Scientist: The target is an Asp23/Gls24 family envelope stress response protein from Eubacteriales.

Target sequence: MAQKNQYNAYTIYDDHTTGTVQIADEVAATIVALAATEVEGVASLGGNITHEKAARAGARALAKGVKAEITEGVISVRLIIIMKYGYNIPETTIKVQEKVKSALETMIGLEVAEVNVSVADVALDNDK

Starting minibinder: SKEEQIKIIVNLLTNLAMEYLRAAGKLEKAEKRFEEAGSEEAKEEAREEIEELKEEMKELLEDFREALKELKEVEAQ

Predicted starting complex, target first:
């Protein structure tokens, strides 16, 4: 079955090369998750991925909160975050975009086309 | 095996990324302390931390990029 809807935009490569891009996507998604959850005001990613979990989450768990699409050396990122209570959402999402973009450019050398941040929820401040 | 080598390198890349981004967070905080310092002593302490973190980050990034190159070579086999 030839499914083209998510194939090249979701998986490894912007072309036909396999293997290398699949692993780079996992590493890129991990970097995105680590960078995003480092931002003050982010409690976790979608799928309950906290900063401490991000490095060991693996591709399947990360996919619940991070989608990375690499095409011709350019990456587009979609993030789902859970905010901590009491933080300014626009300011926090801008910081997430900046941290994720900087991390991908510096560490992997990809050009970042966009970082879309969606806020799915706000955590309660009384929650331990 | 090739698959085992790949897994080891991916684990290394993940750990290096974690340490790099952790240091980057510390650097941001140290830079803020430098900017907000109320004394020359506090500025000097922050400056020293900034320099140490920048050197640590440089080394981590070099290791990360080397591991990424190794990964590409192993996968190309």
């Amino acid at each position: 079955m030839a499914q083209k809807n998510q194939y090249n935009a979701y998986t490894i490569y912007d072309d036909h090369t396999t293997g290398t891009v699949q692993i780079a996507d996992e590493v890129a998604a991990t970097i995105v998750a680590l960078a995003a959850t480092e931002v003050e005001g982010v409690a976790s990613l979608g799928g309950n991925i906290t900063h401490e979990k991000a490095a060991r989450a693996g591709a399947r768990a990360l996919a619940k909160g991070v989608k990375a699409e690499i095409t011709e050396g350019v990456i587009s990122v979609r993030l789902i975050i859970i905010m901590k209570y009491g933080y300014n959402i626009p300011e926090t999402t801008i910081k997430v975009q900046e941290k994720v973009k900087s991390a991908l450019e510096t560490m992997i050398g990809l050009e970042v086309a966009e970082v879309n941040v969606s806020v799915a929820d706000v955590a309660l401040d009384n929650d331990k | 095996s090739k698959e085992e080598q790949i897994k080891i390198i991916v684990n290394l890349l993940t750990n290096l990324a974690m340490e790099y981004l952790r240091a980057a967070g510390k650097l941001e905080k140290a830079e803020k302390r430098f900017e907000e310092a109320g004394s020359e002593e506090a500025k000097e302490e922050a400056r020293e931390e900034i320099e140490e973190l920048k050197e640590e980050m440089k080394e981590l990034l070099e290791d990360f990029r080397e591991a990424l190159k190794e990964l590409k070579e192993v996968e190309a086999q």

Every structure and outcome here is a computed prediction, not an experimental measurement.

What happens with the binder mutations Leu61Ile + Phe64Leu + Glu75Asp?

Colleague: In the starting design, our reference, Leu61 rests on target Thr106 and Met107, Phe64 on target Val27, Ile31, Met107 and Ile108, and Glu75 on target Thr20. Predicted binding is reduced. The mutant cannot be placed reliably, so it is only an inference that reshaping the hydrophobic side chains spoils their fit.

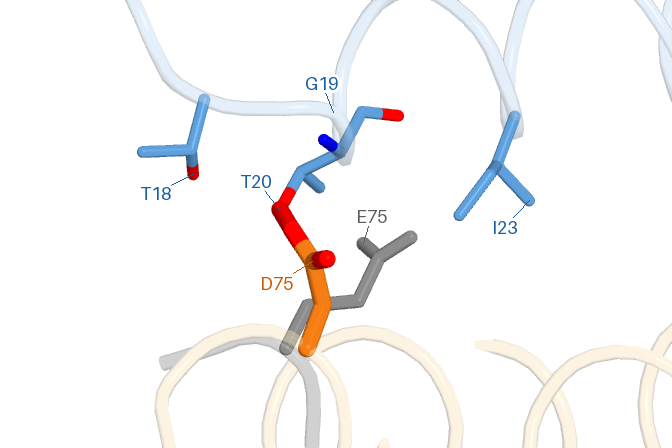
Binder Glu75Asp, old side chain gray and new one orange, with target Thr18, Gly19, Thr20 and Ile23 in blue. The close-ups each come from a single predicted structure, whose polar contacts are dashed; only those that persist from model to model count as bonds in the text.

Scientist: How about Phe64Met + Arg65His?

Colleague: Phe64 covers that hydrophobic patch, while Arg65 hydrogen bonds to the backbone of target Thr106. Computed binding goes down. His65 bonds to the backbones of target Thr106 and Met107, but Met64 retains only Met107 from the patch. Losing the ring's broad coverage is the likely cost.

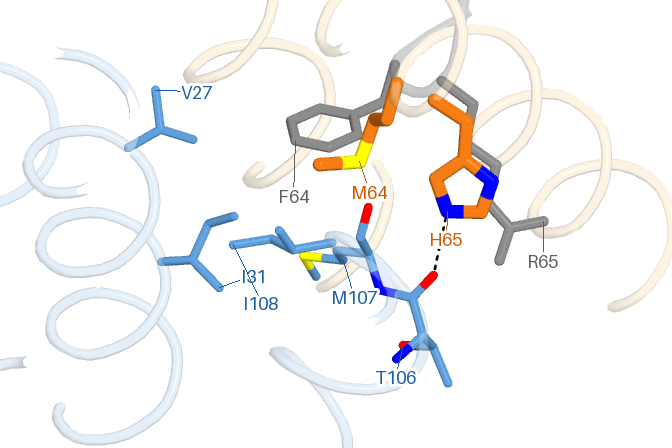
Binder Phe64Met + Arg65His with target Val27, Ile31, Thr106, Met107 and Ile108.

Scientist: And Val10Met + Gly25Thr?

Colleague: Both lie in the binder's first helix, where Val10 meets target Ile23 and Gly25 grazes target Glu38 and Lys99. The pair is predicted to improve binding and becomes the reference. Met10 reaches target Glu26 and Val27, and Thr25 hydrogen bonds to target Lys99. Either may outweigh Phe64's lost contact with target Val27.

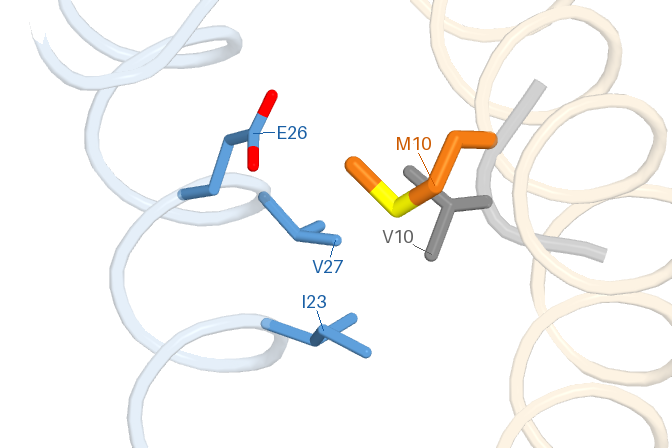
Binder Val10Met with target Ile23, Glu26 and Val27.

Scientist: What does Ala24Asp + Lys26Glu + Arg65Gln do?

Colleague: Ala24 only brushes target Lys99, Lys26 has no consistent partner, and Arg65 bonds to target Thr106. Computed binding goes up, so these mutations are carried forward. Asp24 forms a salt bridge with target Lys99, Gln65 preserves the backbone bond, and Glu26 remains unengaged. Better charge pairing may help, though no mutation can take sole credit.

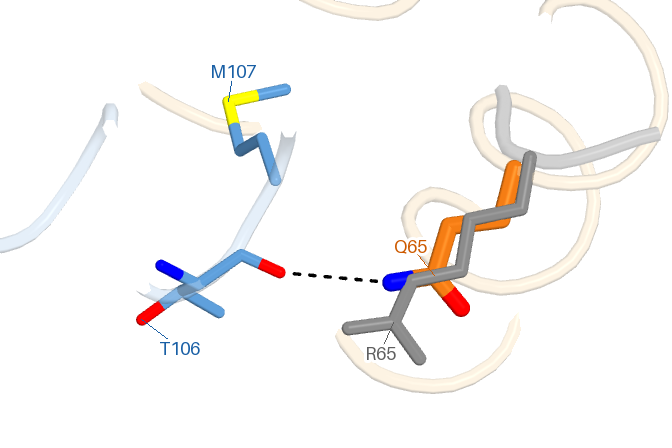
Binder Arg65Gln with target Thr106 and Met107.

Scientist: What about Tyr20Phe + Leu21Glu + Glu75Lys?

Colleague: Tyr20 lies against target Met107, Leu21 against target Leu34 and Ala35, and Glu75 now against target Ile23. Predicted binding is greatly reduced, and no dependable arrangement emerges. A carboxylate at position 21 would face a nonpolar surface, probably shedding water with little compensation.

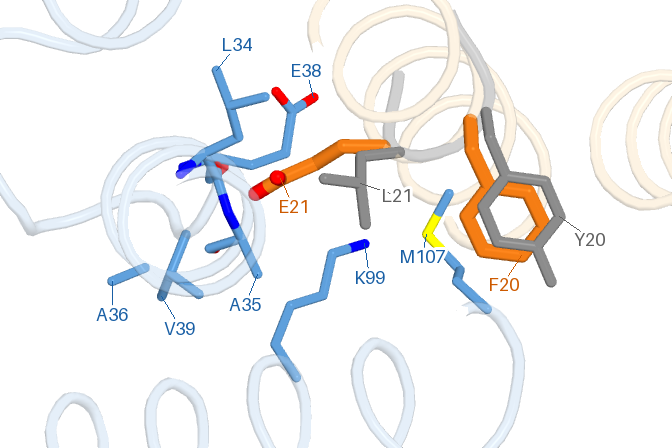
Binder Leu21Glu + Tyr20Phe, overlaid on the earlier design's pose, with target Leu34, Ala35, Glu38, Lys99 and Met107.

Scientist: How does Glu28Asp + Leu61Lys + Glu75Asp fare?

Colleague: Glu28 is just within reach of target Lys99, Leu61 covers target Thr106 and Met107, and Glu75 meets target Ile23. Computed binding goes down sharply. Asp28 has no lasting contact, Lys61 merely skims target Thr106, and Asp75 hardly reaches target Ile23. Exchanging leucine's hydrophobic packing for a charge is a plausible cause, though the shortened acids may contribute.

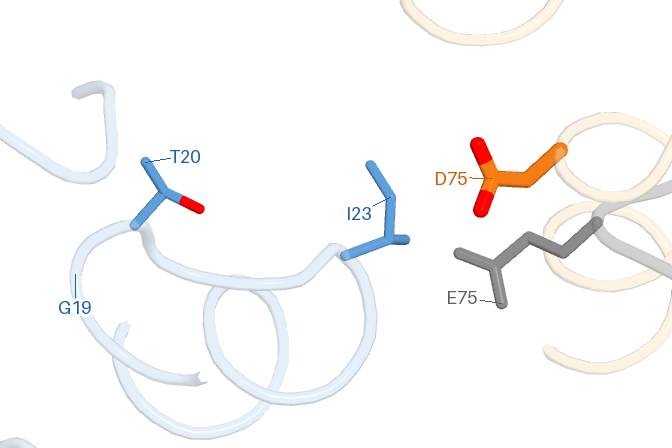
Binder Glu75Asp with target Gly19, Thr20 and Ile23.

Scientist: And Ala17Arg + Met18Ser?

Colleague: Ala17 lightly touches target Ile31, Leu34 and Met107, while Met18 leans on target Leu34 and Ala55. This mutant is predicted to impair binding severely. Its placement is uncertain, but a long, charged arginine seems poorly suited to the hydrophobic space around the alanine.

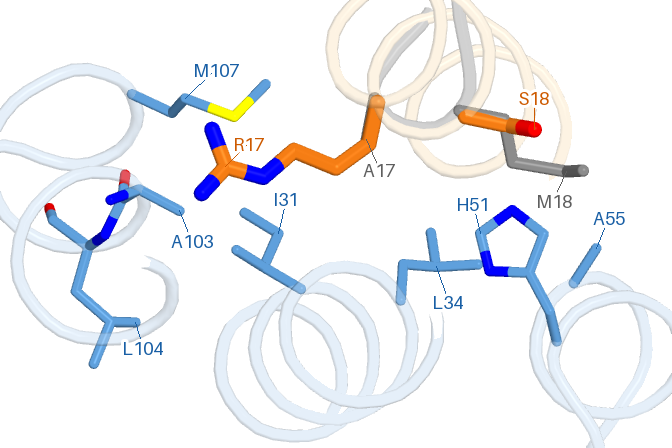
Binder Ala17Arg + Met18Ser, overlaid on the earlier design's pose, with target Ile31, Leu34, Ala55 and Met107.

Scientist: What comes of Tyr20Asp + Leu21Ile + Leu71Ala?

Colleague: Tyr20 contacts target Met107, Leu21 target Leu34 and Ala35, and Leu71 target Ile23. Predicted binding is reduced. Those contacts all survive, and Ile21 adds packing with target Glu38 and a backbone hydrogen bond to target Lys99. Leu61 does lose target Thr106, but the contacts offer no clear explanation.

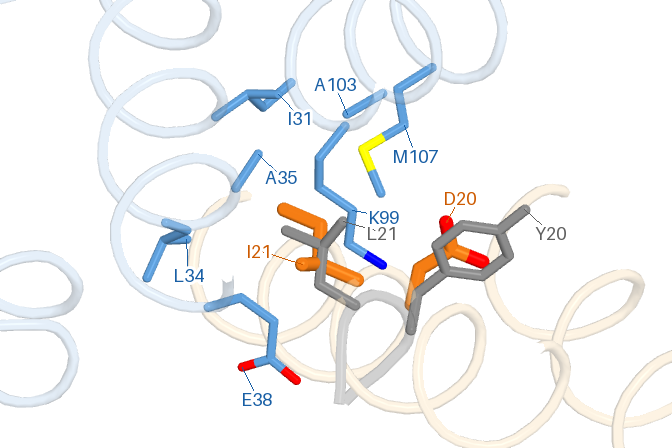
Binder Leu21Ile + Tyr20Asp with target Leu34, Ala35, Glu38, Lys99 and Met107.

Scientist: How about Ala17Leu + Glu75Gln?

Colleague: Ala17 has only glancing contact with target Ile31, Leu34 and Met107, and Glu75 rests on target Ile23. Computed binding goes down. Leu17 presses against target Thr30, Ile31, Leu34 and Met107, and Gln75 keeps its partner, but Phe64 loses target Ile31. The larger residue may disturb packing that is already there.

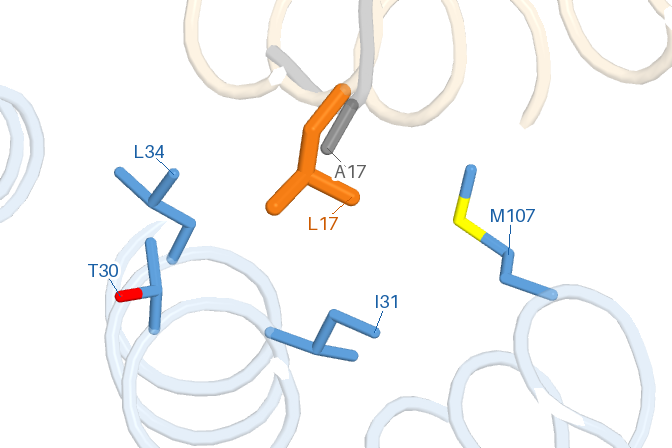
Binder Ala17Leu with target Thr30, Ile31, Leu34 and Met107.

Scientist: What about Leu13Glu + Met18Ala?

Colleague: In the reference, Leu13 scarcely meets target Val27, and Met18 spans target Leu34 and Ala55. Predicted binding is improved, making this the new reference. Glu13 settles against target Val27, presumably through its nonpolar stem, and Ala18 retains target Leu34. Met10 loses target Val27, while Leu21 gains packing with target Met107 and Gln65 bonds to that residue's backbone. The pair may let the helices seat better.

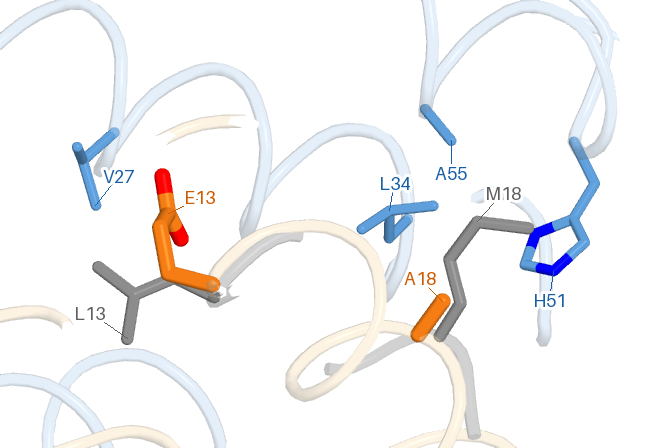
Binder Met18Ala + Leu13Glu with target Val27, Leu34, His51 and Ala55.

Scientist: And Thr25Val + Leu68Met?

Colleague: Thr25 now hydrogen bonds to target Glu38 and Lys99, and Leu68 sits against target Val27 and Ile108. Computed binding goes down steeply. Val25 touches target Glu38 but has no hydroxyl for those bonds, and Met68 keeps only target Ile108. Both the polar and the hydrophobic losses could matter.

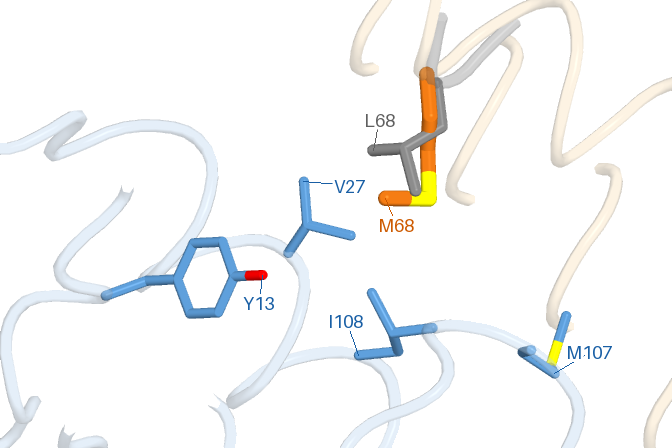
Binder Leu68Met with target Tyr13, Val27, Met107 and Ile108.

Scientist: What does Leu21Met + Glu75Asp do?

Colleague: Leu21 bridges target Leu34, Ala35 and Met107, and Glu75 touches target Ile23. The pair is predicted to impair binding. Met21 trades target Met107 for Ile31, and Gln65 loses its bond to target Met107. Asp75 keeps its contact and adds a hydrogen bond to the backbone of target Thr20, so the looser hold on target Met107 seems the likelier cause.

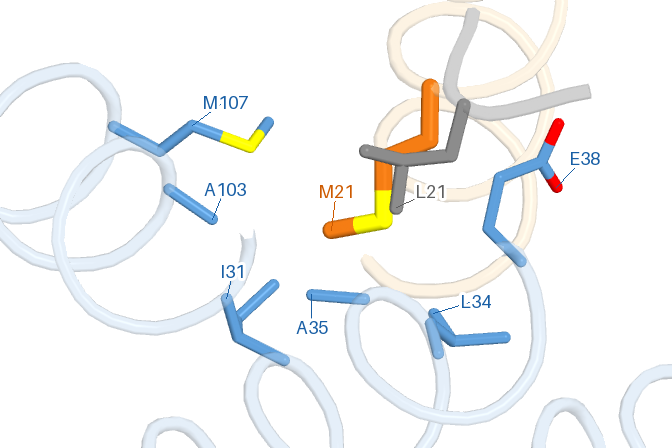
Binder Leu21Met with target Ile31, Leu34, Ala35 and Met107.

Scientist: How does Phe64Leu + Glu75Lys fare?

Colleague: Phe64 lies across target Ile31, Met107 and Ile108, with Glu75 beside target Ile23. Predicted binding is much reduced. Lys75 makes a salt bridge with target Asp25, but Leu64 reaches only target Met107. As with methionine at this position, the missing ring probably leaves the patch poorly covered.

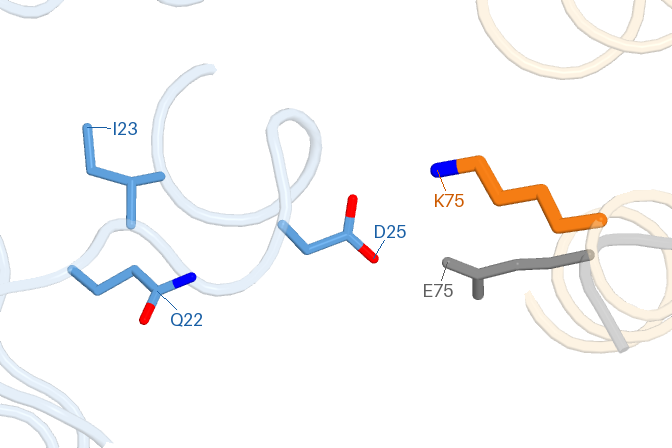
Binder Glu75Lys with target Gln22, Ile23 and Asp25.

Scientist: What happens with Glu19Lys + Leu21Glu + Leu61Ala?

Colleague: Glu19 has no regular partner. Leu21 contacts target Leu34, Ala35 and Met107, and Leu61 target Thr106 and Met107. Computed binding goes down by a wide margin, leaving no trustworthy picture of the complex. Charging one leucine position and trimming the other probably undermines the hydrophobic center of the interface.

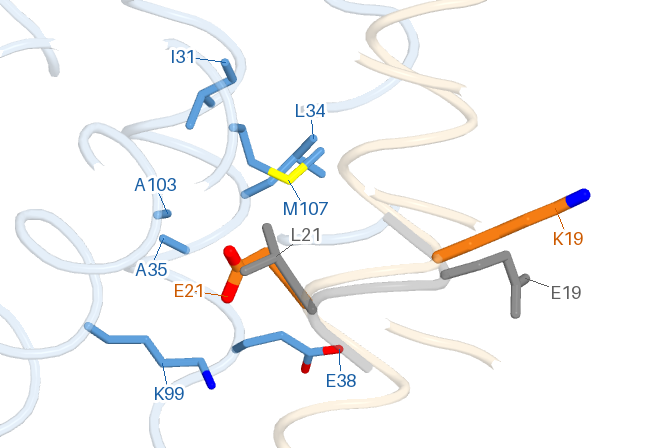
Binder Leu21Glu + Glu19Lys with target Ile31, Leu34, Ala35, Glu38 and Met107.

Scientist: And Leu68Tyr + Glu75Lys?

Colleague: Leu68 nestles against target Val27 and Ile108, and Glu75 against target Ile23. Predicted binding is reduced. Tyr68 has the same partners as leucine, while Lys75 makes no persistent contact. That loss or the ring's bulk could be responsible.

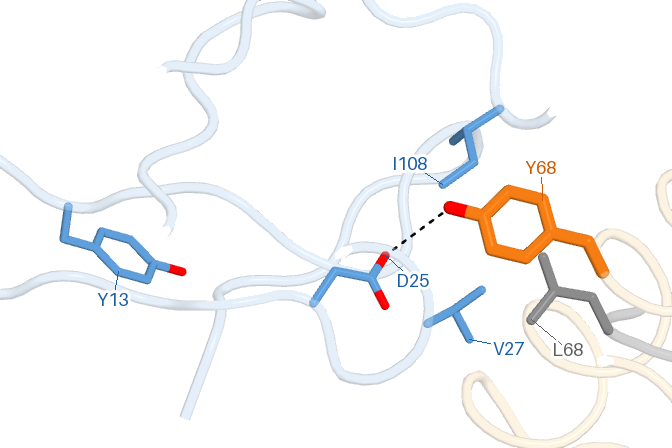
Binder Leu68Tyr with target Tyr13, Asp25, Val27 and Ile108.

Scientist: How about Asp24Asn + Lys72Ser?

Colleague: Asp24 holds the salt bridge to target Lys99, and Lys72 has no stable contact. Predicted binding is essentially unchanged, and the reference stays. Asn24 only grazes target Lys99, Ser72 is unengaged, and Leu61 loses target Thr106. The salt bridge therefore looks dispensable here, which cautions against crediting it with the earlier gain.

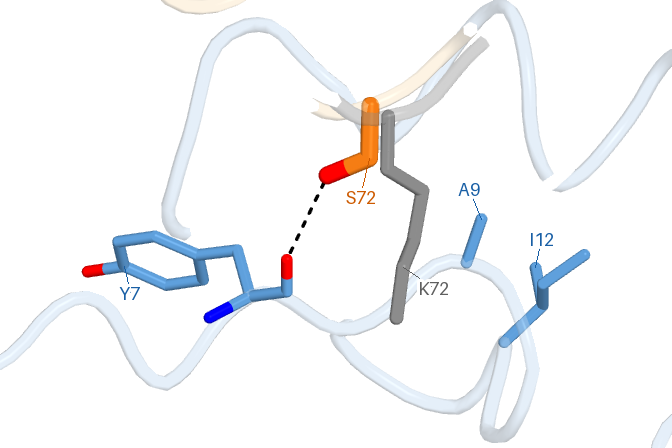
Binder Lys72Ser with target Tyr7, Ala9 and Ile12.

Scientist: What comes of Ala18Glu + Leu61Gly?

Colleague: Ala18 touches target Leu34, and Leu61 target Thr106 and Met107. These mutations are predicted to impair binding heavily. Glu18 retains its partner, but Gly61 is almost out of contact, and Leu21 loses target Met107. Glycine removes the side chain and tends to destabilize helices, making it the stronger suspect.

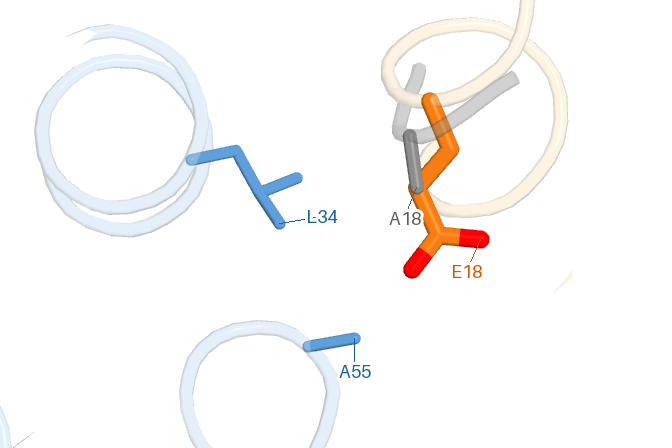
Binder Ala18Glu with target Leu34 and Ala55.

Scientist: What about Glu13Tyr + Thr25Val + Leu71Tyr?

Colleague: Glu13 meets target Val27, Thr25 bonds to target Glu38 and Lys99, and Leu71 meets target Ile23. Computed binding goes down. The tyrosines keep those partners and Glu28 gains a salt bridge with target Lys95, but Ile6 loses target Ile23. Val25 again just rests on target Glu38, suggesting that the missing hydroxyl contributes.

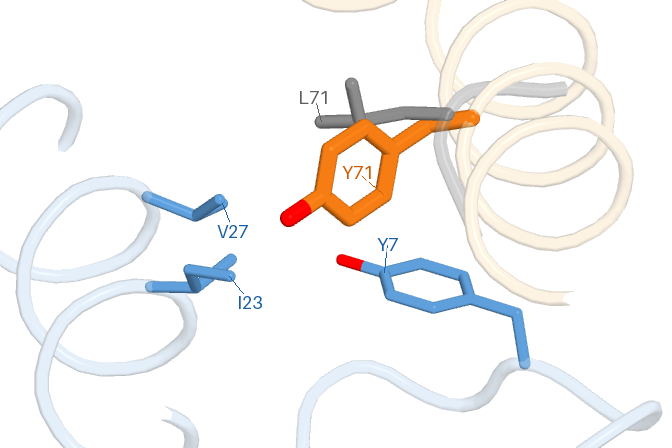
Binder Leu71Tyr with target Tyr7, Ile23 and Val27.

Scientist: And Ala18Phe + Leu21Gly + Arg22Lys?

Colleague: Ala18 contacts target Leu34, Leu21 covers target Leu34, Ala35 and Met107, and Arg22 skims target Glu38. Predicted binding is drastically reduced. The mutant's position is too uncertain to read contacts from, but glycine probably leaves a gap, and phenylalanine may crowd the interface.

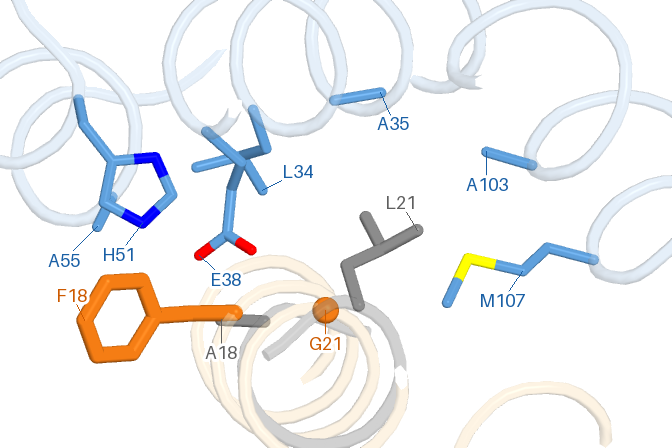
Binder Leu21Gly + Ala18Phe with target Leu34, Ala35, Glu38, Ala55 and Met107.

Scientist: Which design is best overall?

Colleague: The one carrying Val10Met + Leu13Glu + Met18Ala + Ala24Asp + Gly25Thr + Lys26Glu + Arg65Gln. Its predicted binding is greatly improved over the start, and its interface is modelled with confidence.

Final sequence: SKEEQIKIIMNLETNLAAEYLRADTELEKAEKRFEEAGSEEAKEEAREEIEELKEEMKELLEDFQEALKELKEVEAQ

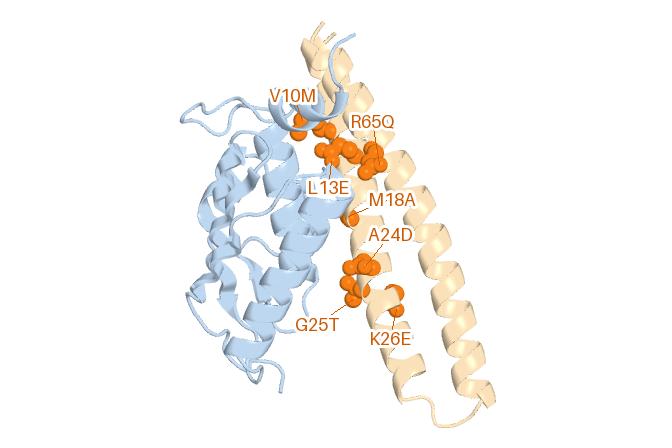
The whole final complex, target pale blue and binder pale orange, with side chains that differ from the start as orange spheres.

Scientist: So what does this target want from a binder?

Colleague: The predictions favor hydrophobic coverage of the target helices around Val27, Ile31, Leu34, Ala35, Met107 and Ile108. On the binder, that means leucines at 21, 61 and 68 and phenylalanine at 64, with small alanines at 17 and 18. Binder Ile6, Met10, Leu71 and Glu75 surround target Ile23, and Glu13 lies against target Val27.

Around that core, they favor hydrogen bonding side chains: threonine at 25 for target Glu38 and Lys99, and glutamine at 65 for the backbone of target Thr106 and Met107. Binder Asp24 and Glu28 pair with target Lys99, although the charge at 24 appears optional.

Because the mutations come in groups, these preferences are inferences. The predictions argue against charges or glycine at binder positions 21 and 61, bulk at 17, and removing either the ring at 64 or the hydroxyl at 25, even when the mutant gains contacts elsewhere.